# Minibinder mutations against the Prp3 C-terminal domain-containing protein

The target is the small nuclear ribonucleoprotein Prp3 C-terminal domain-containing protein from Protostomia.

Target sequence: MGVHVAVYRVKDLFECASAKFKVEANASQLHMTGTVALHRGCCVVVVEGGPKQHAKYKRLMLHRIKWEEDMVKDADGSDVPNSCSLVWEGTVQQRAFGDMKFKVFAIEKQARAHFQSHRVEQYWDLAYSGAVLSQAD

Starting binder sequence: SKSARQILIESLEIGADMLGKDYREVLRLLNKVKARGGNFSEKDINDLLEAIEKTKNMTPKYKKLLKKLFEDYRKEQQ

Modelled complex:
């Protein structure tokens, strides 16, 4: 009873046309709602739907998309493999988003404000804190 | 970065998981193209676009996104 949500952190989803297609088309096909926030070094994909749809989407994001086959730029300009992590999943009472749309944020505060306007800023905070810690390692 | 051809092939392949039996004709046509070396002729593209349009339960947005990839392929071949 409720809506399943999954939050994924992707290192770079700006220059990956194949991955963008897979992210958006499969969310459409599974009738999932959500959002994609594009920020350099921390892209966030949120999907909302039922458990069967999430099982398929998780397989897409974590297994069928071979993120590491693409080299991308990290914060200091070095070439590193792309990556995707599931940073949170859970059940909520209401969907926060509509049809999945890609939004670009040059400034981190603006990306956070996007999630805050939907009352789900914790999704951004979880993904972004992991991105900062991953870079420090 | 991947070529428009590779992006198209990979994007067409992923539909098998999502669409099942309804995607059978698209996969059949794709496999024939791959068996011939993976270069799409204009006839191949038109046949695939027709099969995509006839695919039951594929959402209009999914179809639109696939058609964009075929457009990208055509441009790269010029």
């Amino acid at each position: 009873m409720g809506v399943h949500v999954a939050v994924y952190r992707v290192k770079d989803l700006f220059e990956c046309a194949s991955a963008k297609f897979k992210v958006e088309a499969n969310a459409s096909q599974l009738h999932m709602t959500g959002t994609v926030a594009l920020h350099r070094g921390c892209c966030v994909v949120v999907v909302e739907g039922g458990p069967k749809q999430h099982a398929k989407y998780k397989r897409l994001m974590l297994h069928r998309i071979k993120w590491e086959e693409d080299m991308v730029k990290d914060a200091d300009g070095s070439d590193v493999p792309n990556s995707c992590s599931l940073v949170w999943e859970g059940t909520v009472q209401q969907r926060a988003f509509g049809d999945m749309k890609f939004k670009v944020f040059a400034i981190e505060k603006q990306a956070r404000a996007h999630f805050q306007s939907h009352r789900v800023e914790q999704y951004w905070d979880l993904a972004y804190s992991g991105a900062v810690l991953s870079q420090a390692d | 970065s991947k070529s428009a051809r590779q992006i198209l092939i990979e994007s067409l392949e992923i539909g098998a998981d999502m669409l099942g039996k309804d995607y059978r004709e698209v996969l059949r046509l794709l496999n024939k193209v791959k068996a011939r070396g993976g270069n799409f002729s204009e006839k191949d593209i038109n046949d695939l676009l027709e099969a995509i349009e006839k695919t039951k339960n594929m959402t209009p947005k999914y179809k639109k996104l696939l058609k964009k990839l075929f457009e990208d392929y055509r441009k790269e071949q010029q």

All structures and outcomes here are computed rather than measured, so every statement about binding is a prediction from a modelled interface.

1. The first mutant changes N to G at binder position 57, a loop residue whose backbone hydrogen-bonds to target Q29. By the model, it is less likely to bind than the starting design, which remains the running best. G57 keeps the hydrogen bond, so the contacts do not explain the loss; glycine may leave the loop too flexible.

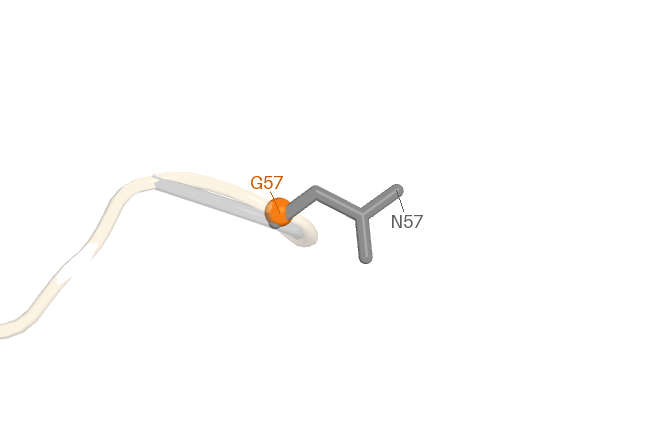
N to G at position 57, with the old side chain gray and the new orange; target residues, blue in the close-ups, are too distant to be drawn here. In every panel, a dashed line is a polar contact in that particular model; the text goes by what most predictions agree on, which may be fewer bonds.

2. Next along the loop, M becomes I at position 58, where the methionine only grazes target Q29. The model rates this mutant less likely to bind. I58 grazes Q29 too, so any cost may lie in how a β-branched side chain fits the loop.

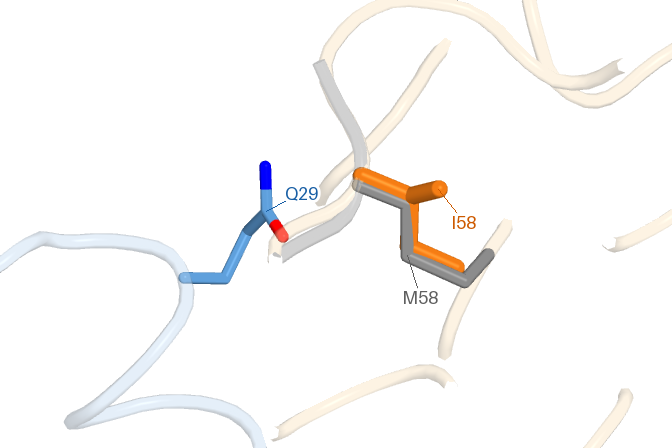
M to I at position 58, with target Q29.

3. The mutation Y to E at position 62 replaces a helix 4 ring that rests against target F21, A25 and Q29. The mutant is far less likely to bind, by the model, and cannot be placed reliably on the target. A charged carboxylate is probably a poor substitute for a ring beside nonpolar F21 and A25.

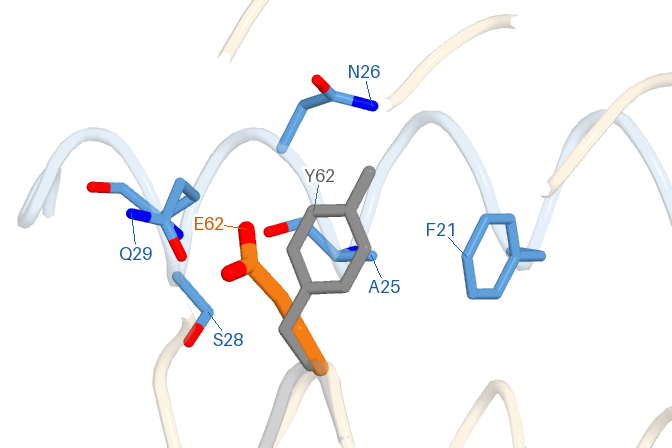
Y to E at position 62, laid onto the earlier pose, with target F21, A25, N26, S28 and Q29.

4. Two mutations come together: M to L at position 18 and N to K at position 46. M18 in helix 1 lies against target N26, Q29 and L30, while N46 in helix 3 makes no lasting target contact. The model finds the pair more likely to bind, and both enter the running best. L18 keeps the same partners, and K46 also stays uninvolved. The less flexible leucine may settle more easily into the site, but neither mutation is tested alone.

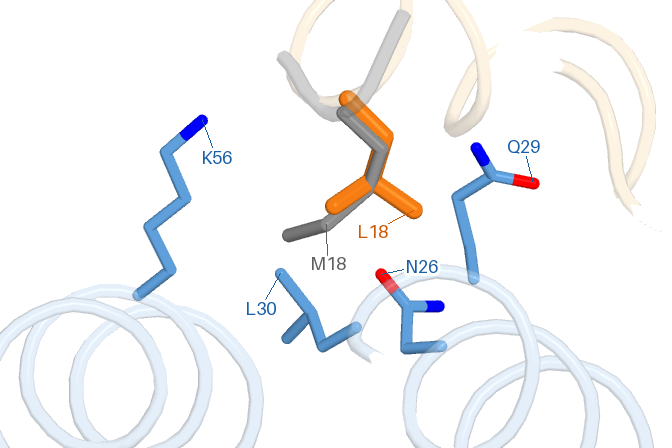
M to L at position 18, with target N26, Q29, L30 and K56.

5. This mutant changes M to Q at position 58, the loop residue that brushes target Q29. It is predicted to be less likely to bind than the running best. Q58 still brushes Q29, but binder T59 loses its packing against Q29, binder Y62 loses target F21, and binder K2 nears the like charge of target K22. The mutation may act indirectly, by shifting how the binder sits.

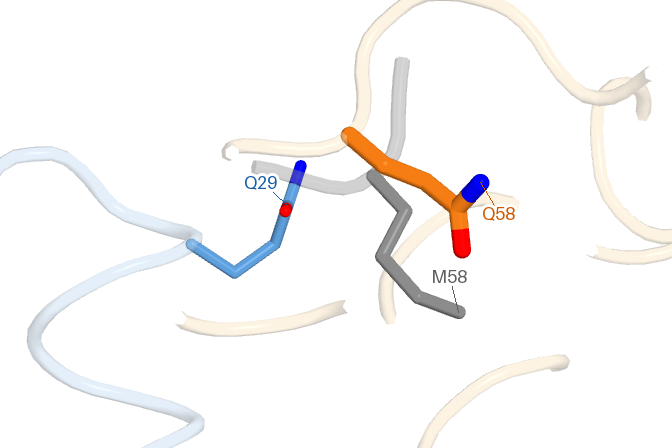
M to Q at position 58, with target Q29.

6. In helix 1, S becomes T at position 11, where the serine sits against target F21. Binding is much less likely, by the model. T11 leaves F21 and only skims target K22, and binder Y62 also loses F21. Binder T59 moves its hydrogen bond from target S28 to Q29, binder K61 loses its bond to the target M100 backbone, and binder K2 gains a salt bridge with target E69. The extra methyl group probably crowds a tight spot and displaces the binder.

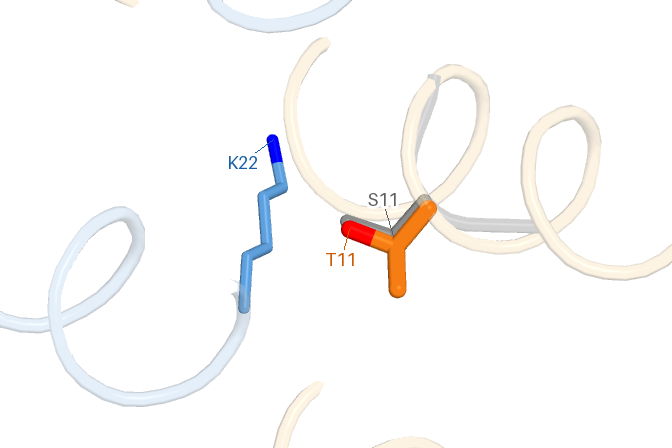
S to T at position 11, with the old binder laid onto the new pose and target K22 drawn.

7. This mutant combines L to N at position 19 with Y to W at position 62. L19 in helix 1 contacts target Q29, and Y62 contacts target F21, A25 and Q29. The model judges it far less likely to bind and gives no dependable bound arrangement. Tryptophan may be too bulky, or asparagine too polar to replace leucine; the effects cannot be separated.

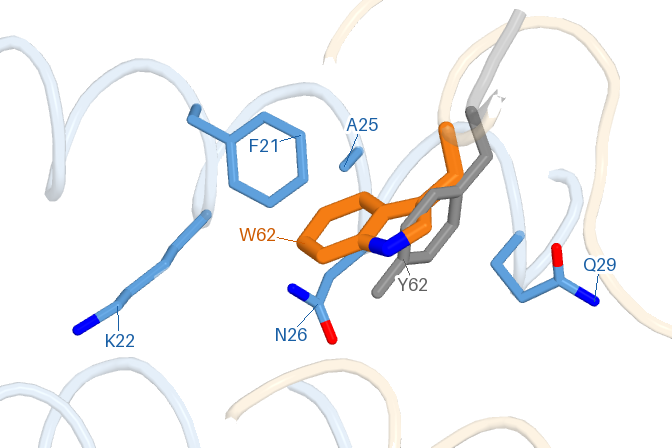
Y to W at position 62, laid onto the earlier pose, with target F21, K22, A25, N26 and Q29.

8. The mutation L to F at position 69 enlarges a helix 4 side chain that touches target F21. By the model, the result is far less likely to bind. F69 keeps F21 and also reaches target A17, so the contacts do not account for the drop. The rigid ring may fit less comfortably than leucine.

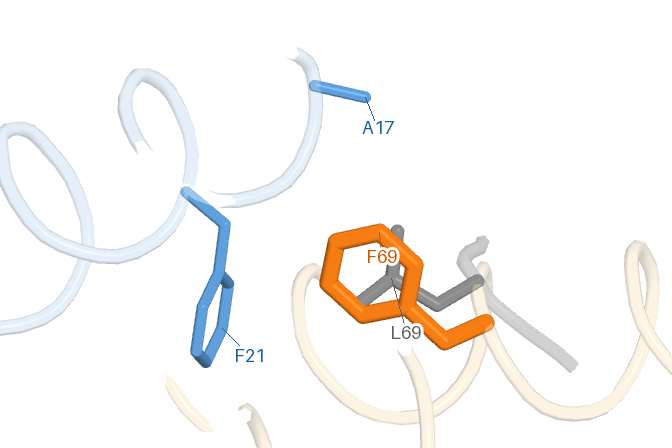
L to F at position 69, with target A17 and F21.

9. One helical turn away, L becomes M at position 65, which lies against target F21, E24 and A25. This mutant comes out less likely to bind in the model. M65 has the same partners, which leaves the cause unclear, though a flexible methionine may cost more to hold in place.

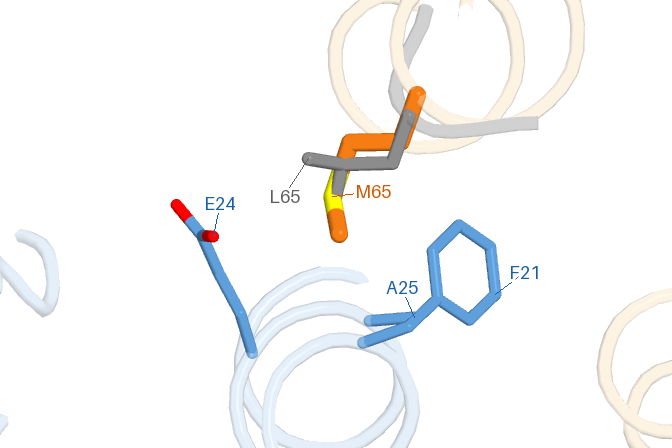
L to M at position 65, with target F21, E24 and A25.

10. Two helix 4 leucines that contact target F21 change together: L to N at position 66 and L to Q at position 69. The model makes binding less likely. Q69 still rests on F21, but N66 hardly reaches it; binder Y62 also loses F21, and binder I7 loses target S18. Polar amides probably cover the aromatic ring less well, although the share of each mutation is unknown.

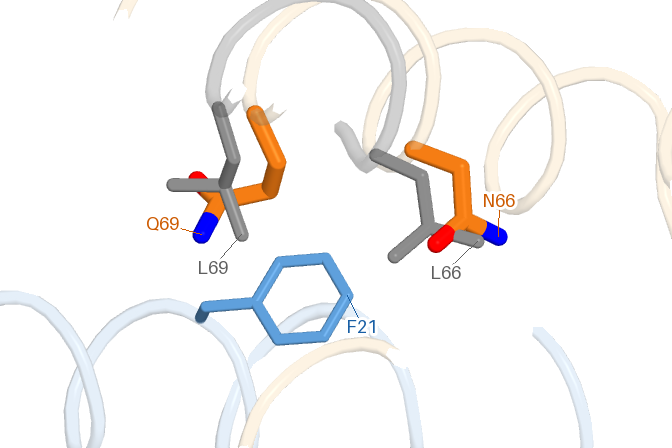
L to N at position 66 and L to Q at position 69, with target F21.

11. The mutation E to I at position 10 replaces a helix 1 glutamate that hydrogen-bonds to target S18 in the running best. The mutant is much less likely to bind, by the model. I10 makes only glancing contact with target S18 and K22. Its side chain cannot hydrogen-bond, which probably matters on this polar patch.

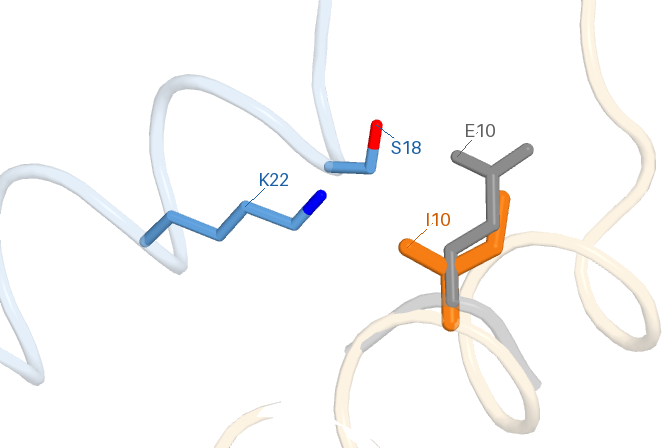
E to I at position 10, with target S18 and K22.

12. This mutant pairs S to F at position 11 with K to N at position 61. S11 touches target F21, while K61 in helix 4 lies along target E24 and S28, forms a salt bridge with E24 and hydrogen-bonds to the target M100 backbone. The prediction is that it is far less likely to bind. No reliable pose emerges. Crowding at position 11 and loss of the charge pair are both plausible causes.

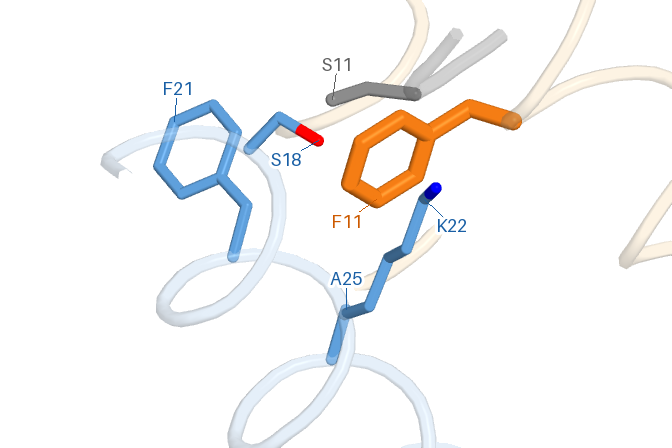
S to F at position 11, with target S18, F21, K22 and A25.

13. Near the start of helix 1, I becomes K at position 7, where the isoleucine leans on target A17 and S18. By the model, binding becomes far less likely, and the mutant's placement is uncertain. A long, charged side chain may be ill suited to covering these small residues.

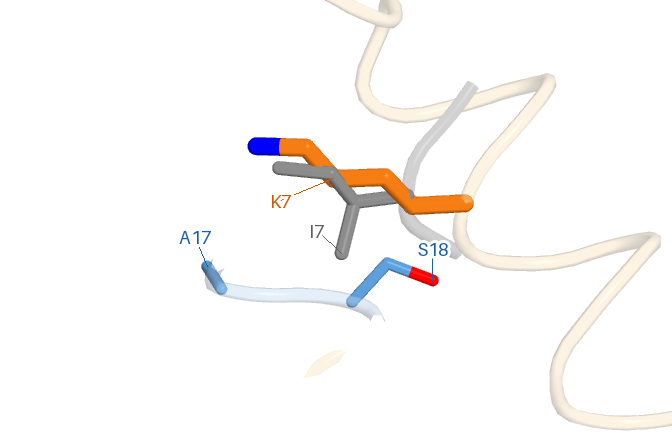
I to K at position 7, with target A17 and S18.

14. The mutation I to D at position 14 replaces a helix 1 side chain that lies against target K22 and R64. The model rates this mutant more likely to bind, and it becomes the running best. D14 keeps contact with K22, hydrogen-bonds to target N26, and makes both a salt bridge and a backbone hydrogen bond with R64. An acid seems to complement this positively charged patch better than a hydrocarbon does.

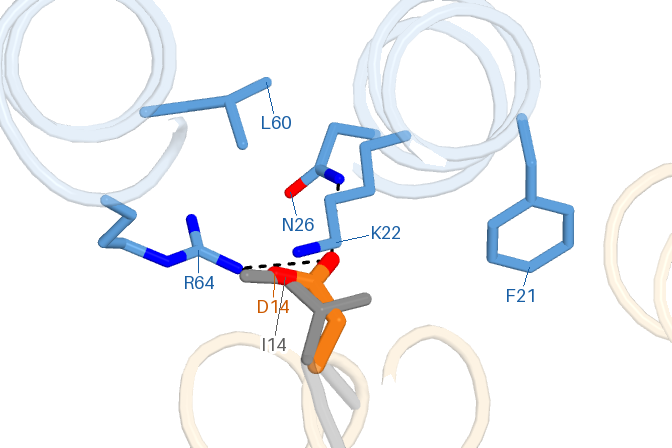
I to D at position 14, with target F21, K22, N26, L60 and R64.

15. This mutant changes K to E at position 61. In the running best, the lysine contacts target S28, forms salt bridges with target E24 and D99, and hydrogen-bonds to the target M100 backbone. The mutant is less likely to bind, by the model. E61 retains only a light touch on S28, probably because the two nearby acids repel it.

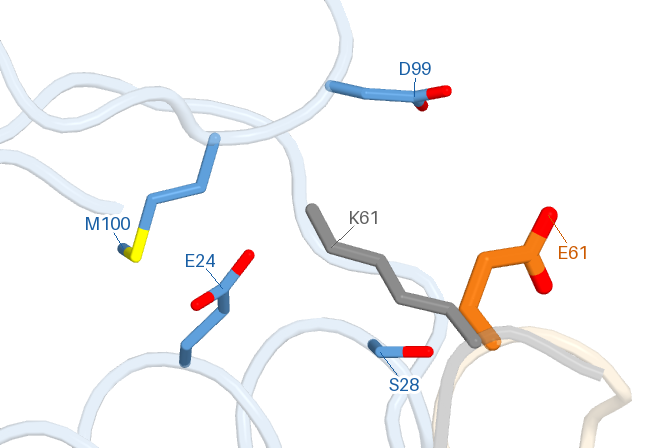
K to E at position 61, with target E24, S28, D99 and M100.

16. The mutation S to A at position 11 removes the hydroxyl from the serine facing target F21. Binding is more likely, according to the model, and A11 joins the running best. Alanine contacts F21 as serine did. A small nonpolar side chain probably suits this close approach to the ring, consistent with the poor showing of the larger threonine.

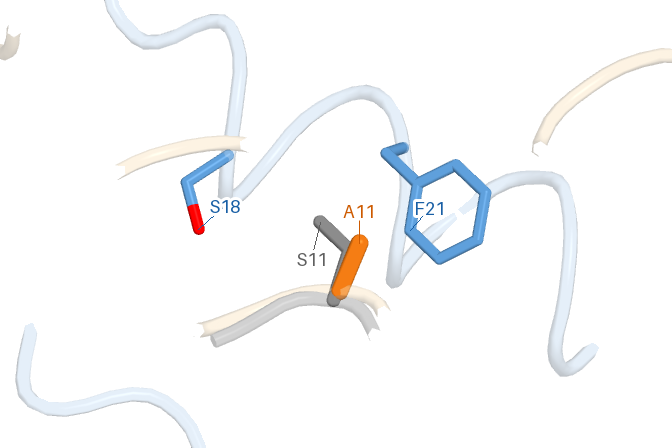
S to A at position 11, with target S18 and F21.

17. The mutation L to F at position 69 is repeated, now alongside binder A11 and D14, with the leucine still against target F21. The model finds the mutant less likely to bind than the running best. F69 again touches target A17 and F21. Losing in both backgrounds suggests a poorer fit for the ring, though the contacts do not reveal why.

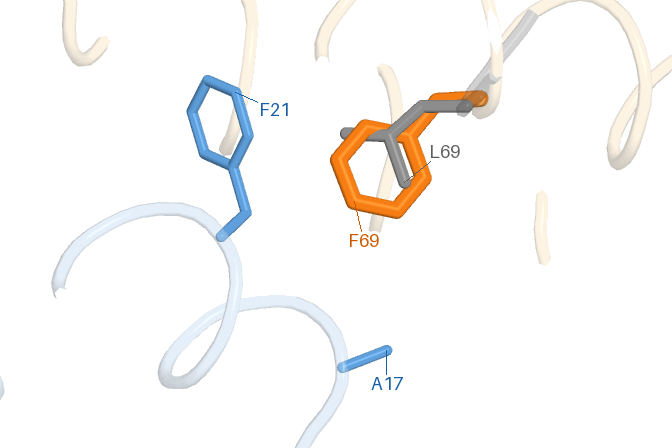
L to F at position 69, with target A17 and F21.

18. In the loop, T becomes P at position 59. The threonine hydrogen-bonds to target S28, rests against target Q29 and bonds to it through its own backbone. By the model, this mutant is far less likely to bind. P59 still touches Q29 but makes neither hydrogen bond, and binder K61 loses its packing on S28 and its salt bridge with target D99. Proline has neither a hydroxyl nor a backbone NH, which likely explains the loss.

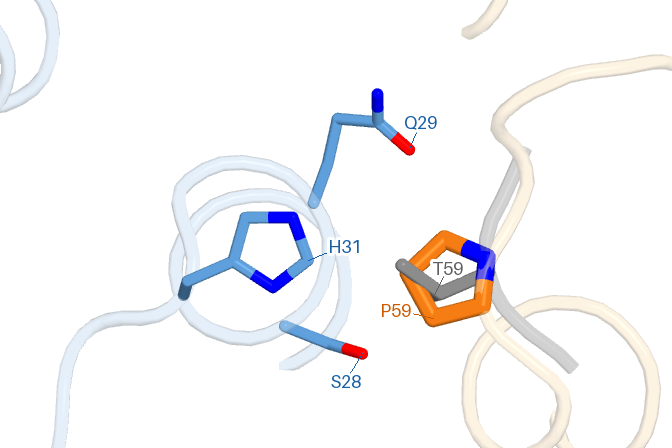
T to P at position 59, with target S28, Q29 and H31.

19. This mutant changes L to R at position 65, where the leucine contacts target F21, E24 and A25. It is much less likely to bind in the model. R65 keeps F21 and forms a salt bridge with E24, but leaves A25. Binder K61 loses its packing and salt bridge with E24, and binder T59 trades its hydrogen bond to target S28 for one to Q29. Arginine appears to take over the lysine's partner while giving up nonpolar contact.

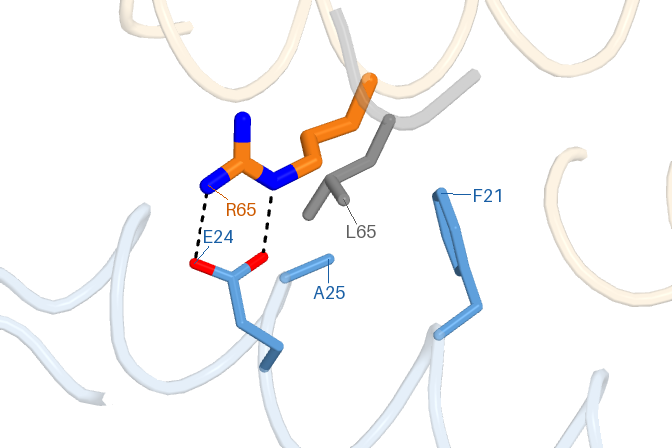
L to R at position 65, with target F21, E24 and A25.

The best design overall is mutant 16, which is far more likely to bind than the start, by the model, and has a confidently predicted interface. It carries S to A at position 11, I to D at position 14, M to L at position 18 and N to K at position 46.

Final binder sequence: SKSARQILIEALEDGADLLGKDYREVLRLLNKVKARGGNFSEKDIKDLLEAIEKTKNMTPKYKKLLKKLFEDYRKEQQ

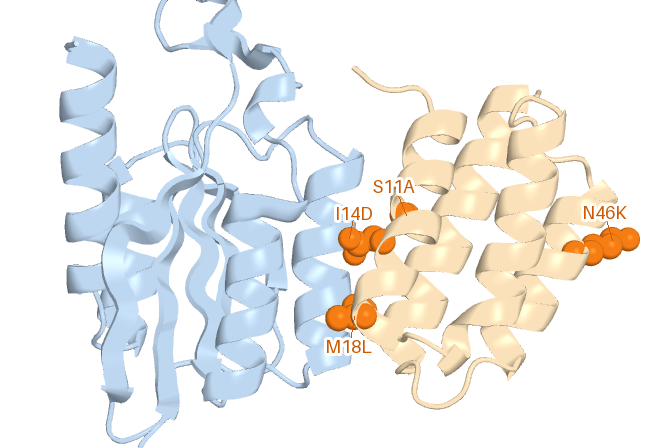
The final complex, with the target pale blue, the binder pale orange and the side chains that differ from the start as orange spheres.

Against this target, the predictions favor a close-fitting, largely nonpolar surface around target F21 and A25: a small alanine at binder position 11, tyrosine at 62, and leucines at 65, 66 and 69. Binder I7 extends this surface to target S18, while binder L18 and L19 cover the region of target Q29.

Around that core, they favor matched charges and hydrogen bonds. Binder D14 and the unvaried D17 pair with target R64, binder K61 pairs with target E24 and D99, and binder E10 bonds to target S18. The loop does best with N57, M58 and T59 retained, holding its hydrogen bonds to target S28 and Q29.

The predictions argue against added bulk at binder positions 11 and 69, charged residues at 7, 62 and 65, an acid at 61, a nonpolar residue at 10, glycine at 57 and proline at 59. They also caution that a new contact need not help, particularly when it displaces one already in place.